# Tuning a minibinder against a DinB-like protein

The target is a DinB-like domain-containing protein from an unclassified Armatimonadota bacterium, possibly just one domain of it. The binder is a 63-residue helical miniprotein. Every structure and every change in binding described here is computed, with nothing measured.

Target sequence: MQTPYLLEGLASGPSVVETLIGRIGSQHYDTVVSPDRFTVREIVAHLADWEAIWRERAEHGQAQAEGSVQAMDEGERAATLNYATWDVAESLAIYRQRRADFVERVRSLSAEEMDRAYQHPQYGPVTVWVHCVMLAGHDLYHIQQLLDYQAEFTR

Starting binder: SSKSKKERFKNIKKFADIIDKASKLRIKIKKTGDVDDDTREELKELGKKLDDLDFDEIMKELN

Predicted complex (target, then binder):
């Protein structure tokens, strides 16, 4: 299966987020569109925070977050860590550094290491390659939210 | 059913193809520092295609 742009795309994620939040503007970082959706500030905090969780899953296999790590965990974690108080620039810098470190590590892996699986709390064994595809999909989901905010706030 | 193994493989390939196309667009945004209208529309369309594939269902079928 060929994904020639996957790793560079992952490395580009923080720059895409930076571009989108810059176009949205800081006056809208805390605008609540719906109580069930993250604000811009919370999206950036979420990306920064969960980068470490994604890394932990890939590196330790069975040392992942508990079985309730899915969507409910995201909302509970956001409230518990109070993402609404996080500095956007600091969150972006953390996201950028953690993503860069992850991509550098993955680029160093052999083909055999890329096929090594870890135990995902929901999906069972997941290879490093599938992990990268899932992470890129997670990025795209939040990029779509930022695109929607840009369209809404910069009419 | 063993027939669904071939279908599941095709669905994972579709998912990865969508992600790789979106990755190419992300690289373009980094290089240009901008999100032009065509790129925005393409990213939105790729996101809709991804939502239609239901990644959770694909992963369940692989196991």
């Amino acid at each position: 299966m060929q994904t020639p742009y996957l790793l560079e795309g992952l490395a580009s994620g923080p720059s895409v987020v930076e571009t989108l939040i810059g176009r949205i503007g800081s006056q809208h970082y805390d605008t609540v569109v719906s109580p069930d959706r993250f604000t811009v500030r919370e999206i950036v905090a979420h990306l920064a925070d969960w980068e470490a969780i994604w890394r932990e899953r890939a590196e330790h296999g069975q040392a992942q977050a508990e079985g309730s790590v899915q969507a409910m965990d995201e909302g509970e974690r956001a409230a518990t860590l109070n993402y609404a108080t996080w500095d956007v620039a600091e969150s972006l810098a953390i996201y950028r550094q953690r993503r860069a470190d992850f991509v550098e590590r993955v680029r160093s892996l052999s083909a055999e290491e890329m096929d090594r699986a870890y135990q995902h709390p929901q999906y069972g064994p997941v290879t490093v390659w599938v992990h990268c595809v899932m992470l890129a999909g997670h990025d795209l989901y939040h990029i779509q939210q930022l695109l929607d905010y840009q369209a809404e706030f910069t009419r | 059913s063993s027939k669904s193994k071939k279908e599941r493989f095709k669905n994972i390939k579709k998912f990865a193809d969508i992600i790789d196309k979106a990755s190419k667009l992300r690289i373009k945004i980094k290089k240009t520092g901008d999100v032009d209208d065509d790129t925005r529309e393409e990213l939105k369309e790729l996101g809709k295609k991804l939502d239609d594939l239901d990644f959770d269902e694909i992963m369940k079928e692989l196991n």

The binder's first helix makes most of the contacts. Its Ile12, Phe15, Ala16, Ile19 and Ala22 lie against a largely hydrophobic stretch of the target that includes Trp129, Val133, Ala136 and Leu140. Binder Asp20 hydrogen-bonds to the backbone of target Tyr5 and Leu6, while binder Arg26 and Asp34 form salt bridges with target Asp139 and Arg23, respectively. The second helix rests on target Leu147, and the third reaches target Tyr123, Val130 and Met134.

Each variant is built on, and compared with, the best design so far, which I call the incumbent. Mutations are always in the binder.

## 1. Arg40Tyr

Arg40Tyr is predicted to bind about as well as the incumbent. In the second helix, arginine packs against target Leu147 and hydrogen-bonds to Gln150. Tyrosine keeps only the packing, which suggests that this hydrogen bond is dispensable. Arg40 stays.

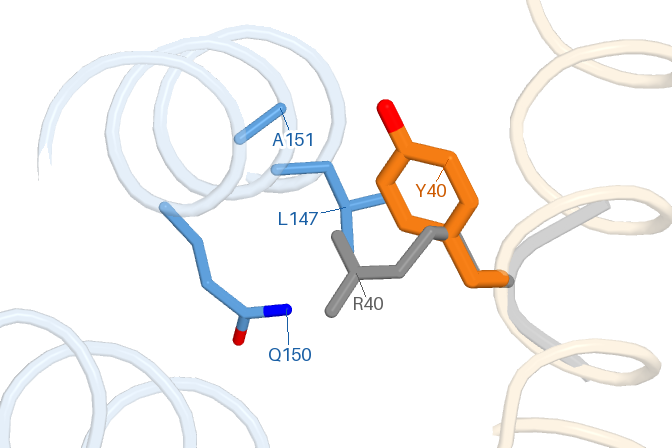
Arg40Tyr beside target Leu147, Gln150 and Ala151; close-ups show the old side chain in gray, the new one in orange and target residues in blue. Here and below, any dashes link polar atoms that lie close in one sampled model; a bond that most other predictions lack is treated as absent in the text.

## 2. Asp20Leu

The modeled complex suggests that Asp20Leu loosens binding drastically. No reliable pose emerges, so there are no new contacts to inspect. The aspartate nestles against target Thr3, Pro4 and Tyr5 and bonds to the backbone of Tyr5 and Leu6, where a helix begins. Free backbone NH groups at a helix start suit a carboxylate, and leucine cannot accept their hydrogen bonds. That is the likely trouble, and Asp20 stays.

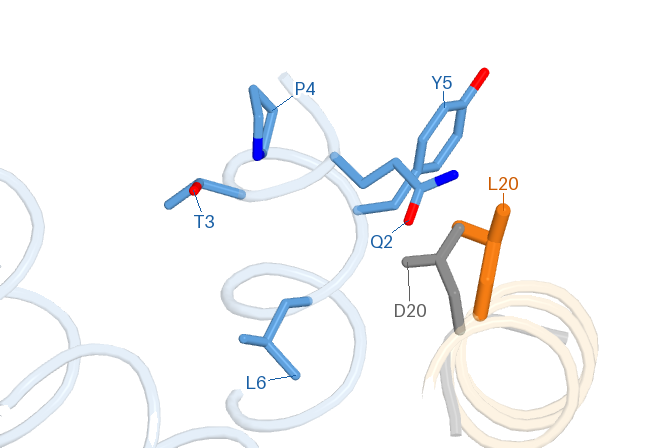
Asp20Leu with target Gln2, Thr3, Pro4, Tyr5 and Leu6.

## 3. Asp20Ile + Lys24Asp + Arg40Lys

For Asp20Ile + Lys24Asp + Arg40Lys, the predicted consequence is a large loss, and the set is dropped. Again the binder finds no dependable placement. Lys24 normally leans on target Tyr5 and Arg40 on target Leu147, so either mutation could contribute. My main suspect is isoleucine at 20, since another hydrophobic residue there has the same effect by itself.

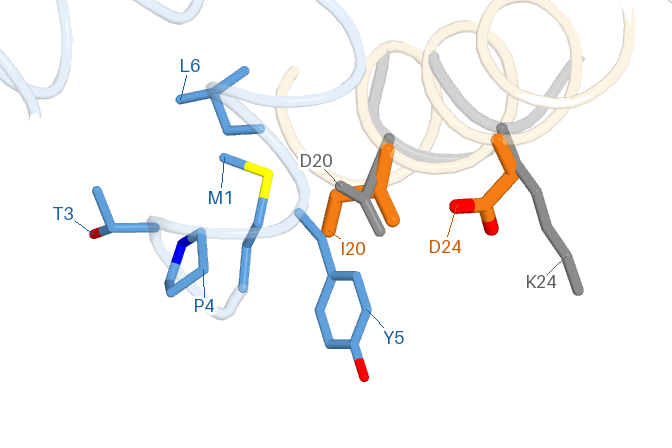
Asp20Ile and Lys24Asp near target Met1, Thr3, Pro4, Tyr5 and Leu6.

## 4. Arg40Leu

Arg40Leu is expected to give a poorer binder than the incumbent and is not kept. Leucine still touches target Leu147 but has no bond to Gln150. Tyrosine lacks that bond too, at no apparent cost, so the explanation probably lies elsewhere. Here binder Leu43 also loses its backbone hydrogen bond to target Gln144, and binder Arg26 leaves target Ile143, hinting at a less snug fit.

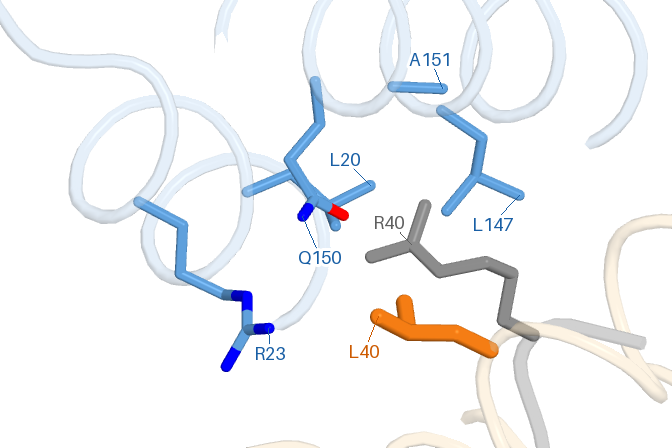
Arg40Leu among target Leu20, Arg23, Leu147, Gln150 and Ala151.

## 5. Asp34Asn

In the model, Asp34Asn leaves binding essentially unchanged. This residue sits in the loop after the first helix, and its salt bridge to target Arg23 becomes a hydrogen bond. A neutral polar partner seems to be enough, though the incumbent keeps its aspartate.

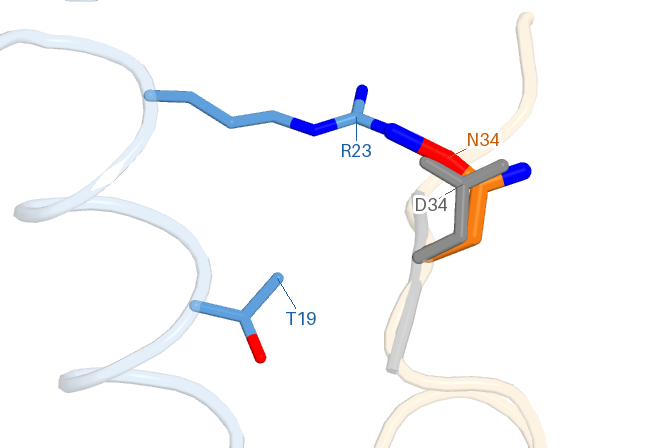
Asp34Asn next to target Thr19 and Arg23.

## 6. Ala22Ile

The computed result of Ala22Ile is a loss, so alanine remains. Both side chains meet target Leu140, but isoleucine rearranges nearby binder Arg26, which gives up its bond to the backbone of target Gly9 and bonds to that of Ala136 instead. I infer that this spot on the first helix has little room for a branched side chain.

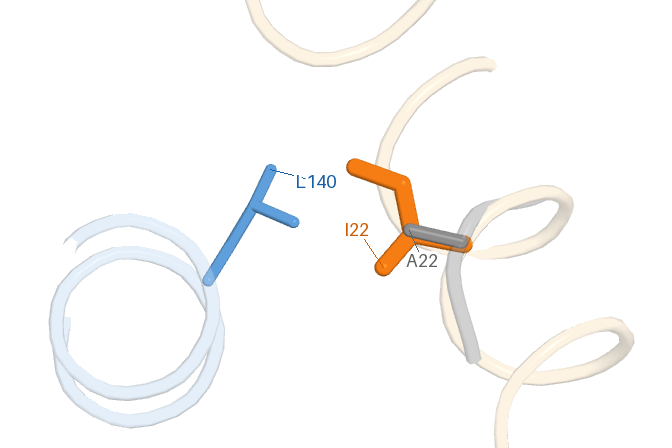
Ala22Ile facing target Leu140.

## 7. Met59Leu

Met59Leu is predicted to be a better binder and becomes the incumbent. Methionine, in the third helix, lies on target Tyr123 and Val130. With leucine the pose shifts, and the side chain settles among target Trp54, Met134, His138 and Tyr141. The first helix adjusts too, bringing Ile12 onto target Val130 and Ala16 onto target Val133, while some earlier contacts lapse. The benefit plausibly comes from this reseating, with a compact hydrophobic residue in an aromatic-rich patch.

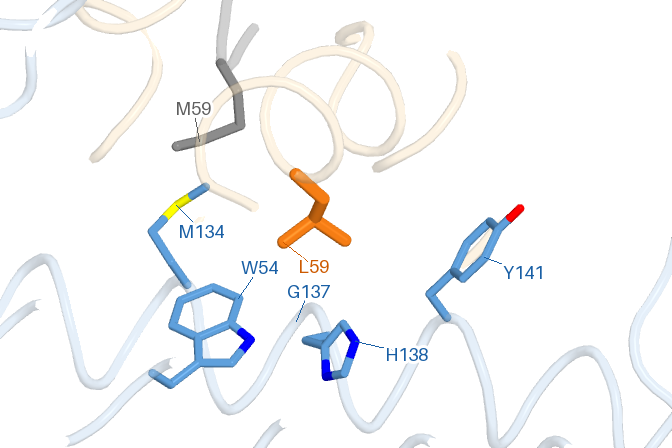
Met59Leu with target Trp54, Met134, Gly137, His138 and Tyr141, the old binder laid onto the new pose.

## 8. Arg8Glu + Phe9Leu + Leu43Tyr

The model suggests that Arg8Glu + Phe9Leu + Leu43Tyr weakens binding, and the incumbent stands. Early in the first helix, Arg8 grazes target Tyr123 and Phe9 packs against target Tyr123 and Val130. Neither replacement holds a steady contact. Tyr43 spreads across target Leu140, Ile143 and Leu147 but loses the backbone bond to target Gln144. Removing the phenylalanine ring is a plausible cause, though this variant cannot separate the mutations.

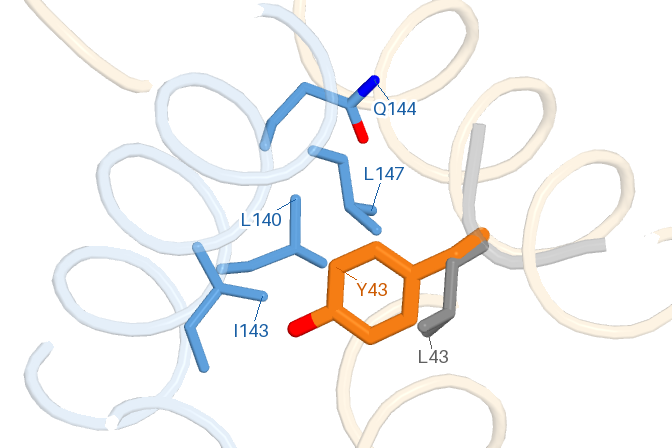
Leu43Tyr against target Leu140, Ile143, Gln144 and Leu147.

## 9. Asp20Glu + Asp56Glu + Leu62Met + Asn63Leu

Asp20Glu + Asp56Glu + Leu62Met + Asn63Leu brings a predicted gain, and all four are carried forward. Glu20 preserves the backbone bonds to target Tyr5 and Leu6. Glu56 stays on target Tyr141, although it comes near the like-charged target Glu74.

At the binder's C-terminus, Met62 keeps contact with target Tyr123 and Met134, leaves His120 and adds Val126 and Val130. Leu63 trades asparagine's hydrogen bonds to target Trp54 and Glu74 for packing on Trp54 and His131. Better hydrophobic coverage is a reasonable interpretation, but no single mutation can take the credit.

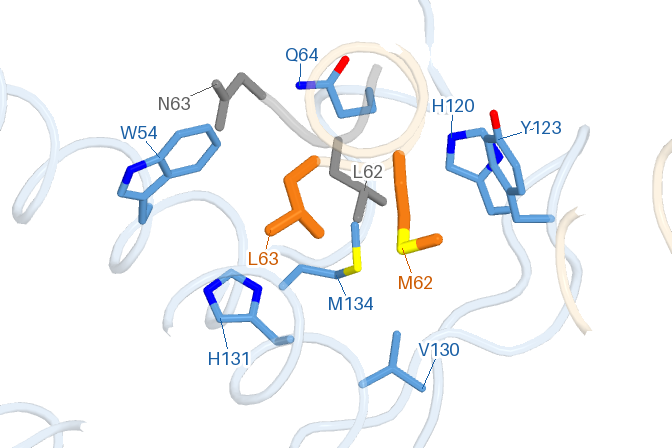
Asn63Leu and Leu62Met with target Trp54, Tyr123, Val130, His131 and Met134, the old binder laid onto the new pose.

## 10. Ile19Val + Arg26Asn + Leu50Gln

Ile19Val + Arg26Asn + Leu50Gln is predicted to bind better, making it the new incumbent. Val19 keeps target Ala136 and exchanges Gly137 for Val133. In the second helix, Gln50 gives up leucine's contact with target Leu140 but hydrogen-bonds to the backbone of Gly137.

Asn26 retains only the packing on target Val16. The salt bridge to target Asp139 and the bond to Gly9 disappear, but so does the close approach to positively charged target Arg99. Relief of that repulsion may help, as may the new bond from Gln50; their shares are unknown.

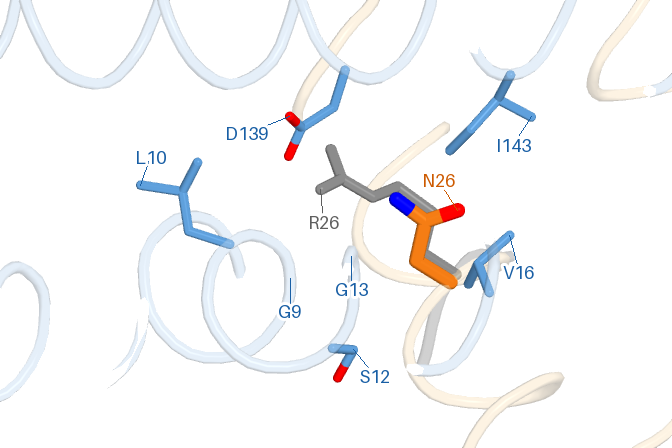
Arg26Asn amid target Gly9, Ser12, Val16, Asp139 and Ile143.

## 11. Ile27Pro + Gly47Leu + Glu56Phe

According to the model, Ile27Pro + Gly47Leu + Glu56Phe loosens binding, so it is set aside. Ile27 covers target Tyr5, Glu8 and Gly9, whereas proline makes no lasting contact and tends to disrupt helices. Leu47 reaches target Tyr141 and Gln144 from a position that previously just brushed the surface. Phe56 removes the repulsion with target Glu74 but loses a hydrogen bond to Tyr141. Proline is the obvious suspect, though it is not tested alone.

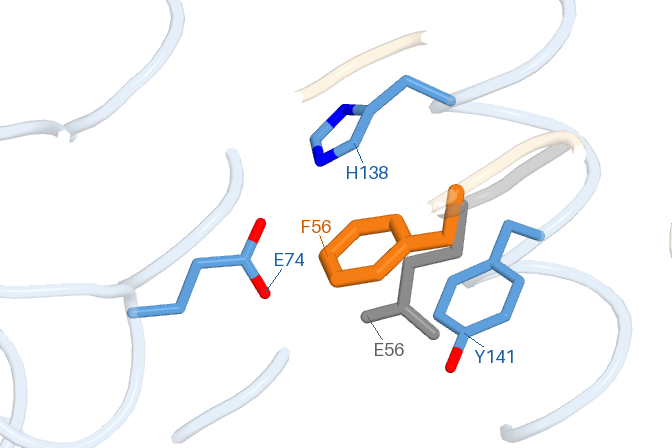
Glu56Phe near target Glu74, His138 and Tyr141.

## 12. Ile29Val + Arg40Tyr + Leu43Tyr

Ile29Val + Arg40Tyr + Leu43Tyr makes no real difference to predicted binding and is not adopted. Val29 touches target Val16 and Thr19 just as isoleucine does. Tyr40 stays on target Leu147 without arginine's bond to its backbone, and Tyr43 swaps the bond to target Gln144 for wider packing. The gains and losses may simply cancel.

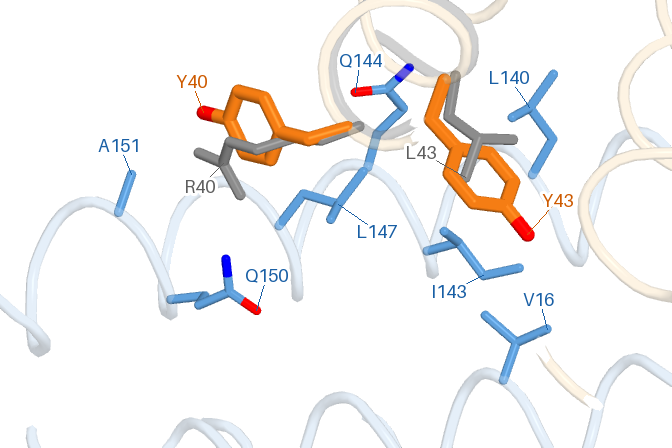
Leu43Tyr and Arg40Tyr along target Leu140, Ile143, Gln144, Leu147 and Gln150.

## 13. Leu43Tyr

Leu43Tyr alone is computed to be on par with the incumbent, which keeps leucine. The ring again adds target Leu140 and Ile143 to the Leu147 contact, at the expense of the backbone bond to Gln144. Touching more surface evidently does not guarantee a benefit. This also points toward the mutations at 8 and 9 as the problem in variant 8, although the incumbent has changed since then.

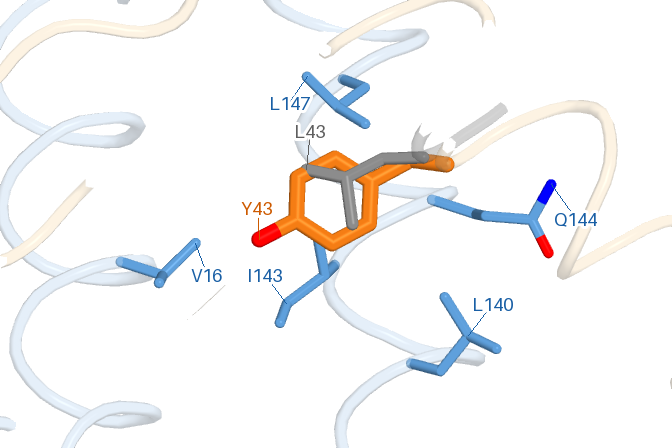
Leu43Tyr with target Val16, Leu140, Ile143, Gln144 and Leu147.

## 14. Ile27Leu + Lys30Glu + Leu63Phe

Modeling suggests that Ile27Leu + Lys30Glu + Leu63Phe leaves binding about where it is. Leu27 keeps target Tyr5 and Glu8 but loses Gly9. Glu30 hydrogen-bonds to target Ser12 and Ser15, which lysine merely rests on, and Phe63 adds target Val126 to leucine's contacts. The new bonds may only repay the cost of stripping water from polar groups. None of these is kept.

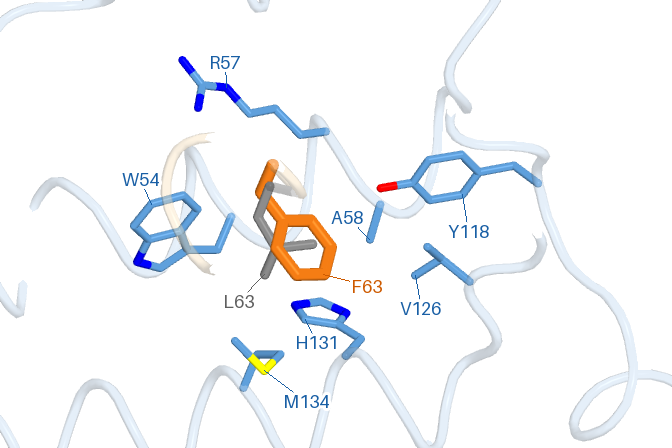
Leu63Phe among target Trp54, Arg57, Val126, His131 and Met134.

## 15. Ser2Lys

The expected effect of Ser2Lys on binding is negligible. Neither residue makes steady contact with the target from the binder's N-terminal tail, so the added charge has no clear partner. Serine stays.

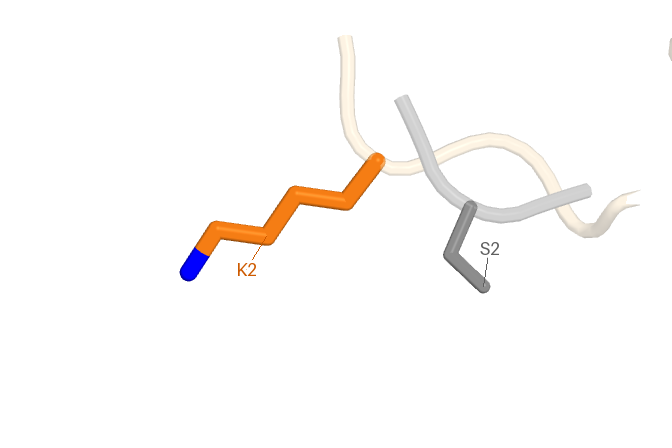
Ser2Lys, the old binder laid onto the new pose, with no target residue close enough to draw.

## 16. Glu20His + Arg40Gly + Leu43Asp + Leu59Pro

Glu20His + Arg40Gly + Leu43Asp + Leu59Pro is predicted to be a far poorer binder and is discarded. The model gives no trustworthy pose. Histidine removes the carboxylate facing target Tyr5 and Leu6, glycine and aspartate replace the side chains covering target Leu147, and proline replaces the leucine lodged against target Trp54, Met134 and His138. With all three binder helices affected, the blame cannot be assigned.

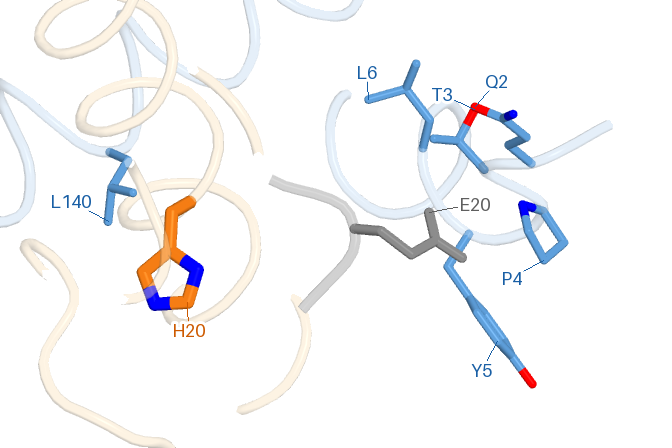
Glu20His near target Thr3, Pro4, Tyr5 and Leu6, the variant laid onto the earlier design's pose.

## 17. Glu61Leu

The modeled complex suggests that Glu61Leu does not appreciably change binding. Near the end of the third helix, leucine keeps the packing on target Tyr123 and the backbone bond to target His120. It loses glutamate's hydrogen bond to Tyr123, which seems to matter little or to be offset by small contact changes elsewhere. Glu61 remains.

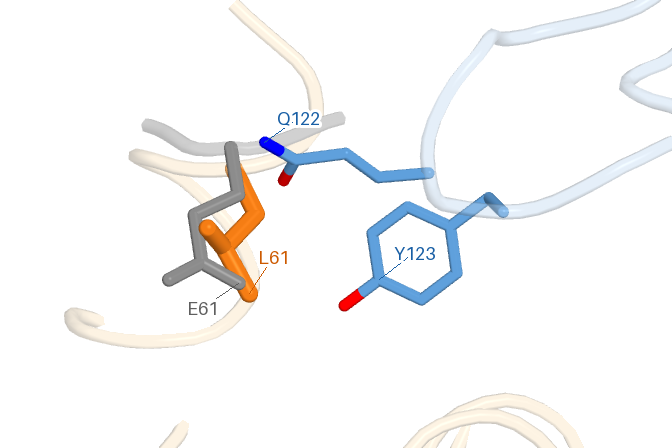
Glu61Leu beside target Gln122 and Tyr123.

## 18. Ser23Thr + Ile29Phe + Leu63Tyr

For Ser23Thr + Ile29Phe + Leu63Tyr, the prediction is a loss, and the incumbent holds. Locally, nothing looks harmful: Thr23 adds target Gly9 to its Tyr5 contact, Phe29 stays on target Val16 and Thr19, and Tyr63 gains a hydrogen bond to target His131. However, binder Glu20 slips off target Thr3 and Pro4, and binder Ile12 leaves target Val130. The added bulk may be displacing the first helix.

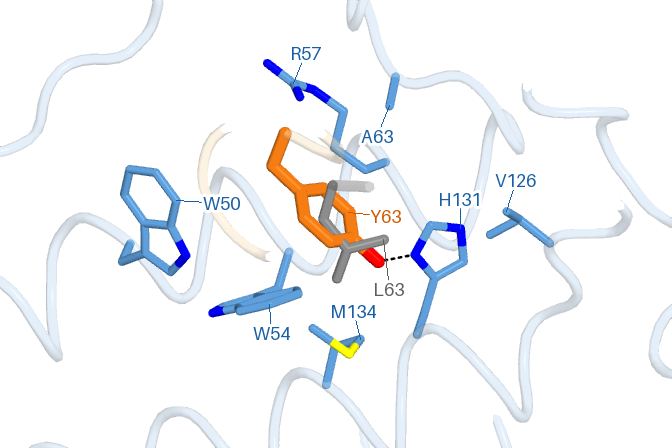
Leu63Tyr among target Trp50, Trp54, Arg57, Val126, His131 and Met134.

## The resulting design and what the target wants

The best design overall is variant 10, which carries Ile19Val + Asp20Glu + Arg26Asn + Leu50Gln + Asp56Glu + Met59Leu + Leu62Met + Asn63Leu. It is predicted to bind far better than the starting design, with a confidently modeled interface.

Final binder: SSKSKKERFKNIKKFADIVEKASKLNIKIKKTGDVDDDTREELKELGKKQDDLDFEEILKEML

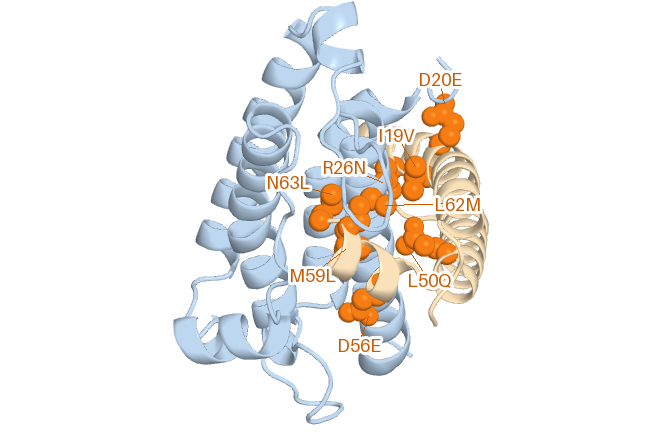
The whole final complex, with the target in pale blue, the binder in pale orange and side chains that differ from the start as orange spheres.

The predictions favor an acidic residue at binder position 20, bonding to the backbone of target Tyr5 and Leu6. Around it, the first helix supplies hydrophobic packing from positions 12, 15, 16, 19, 27 and 29, with alanine preferred over isoleucine at 22.

They also favor leucine at 59, against target Trp54, Met134 and His138. Hydrophobic residues at 62 and 63, asparagine at 26 and glutamine at 50 belong to the favored design too, though their support comes only from grouped mutations. There is more freedom at 34 (aspartate or asparagine), 40 (arginine or tyrosine), 43 (leucine or tyrosine) and 61 (glutamate or leucine).

Above all, the predictions argue against losing the carboxylate at 20. Leucine at 40 is also disfavored and, more tentatively, so are prolines in the contacting helices and bulkier side chains that add local contacts while unseating the first helix.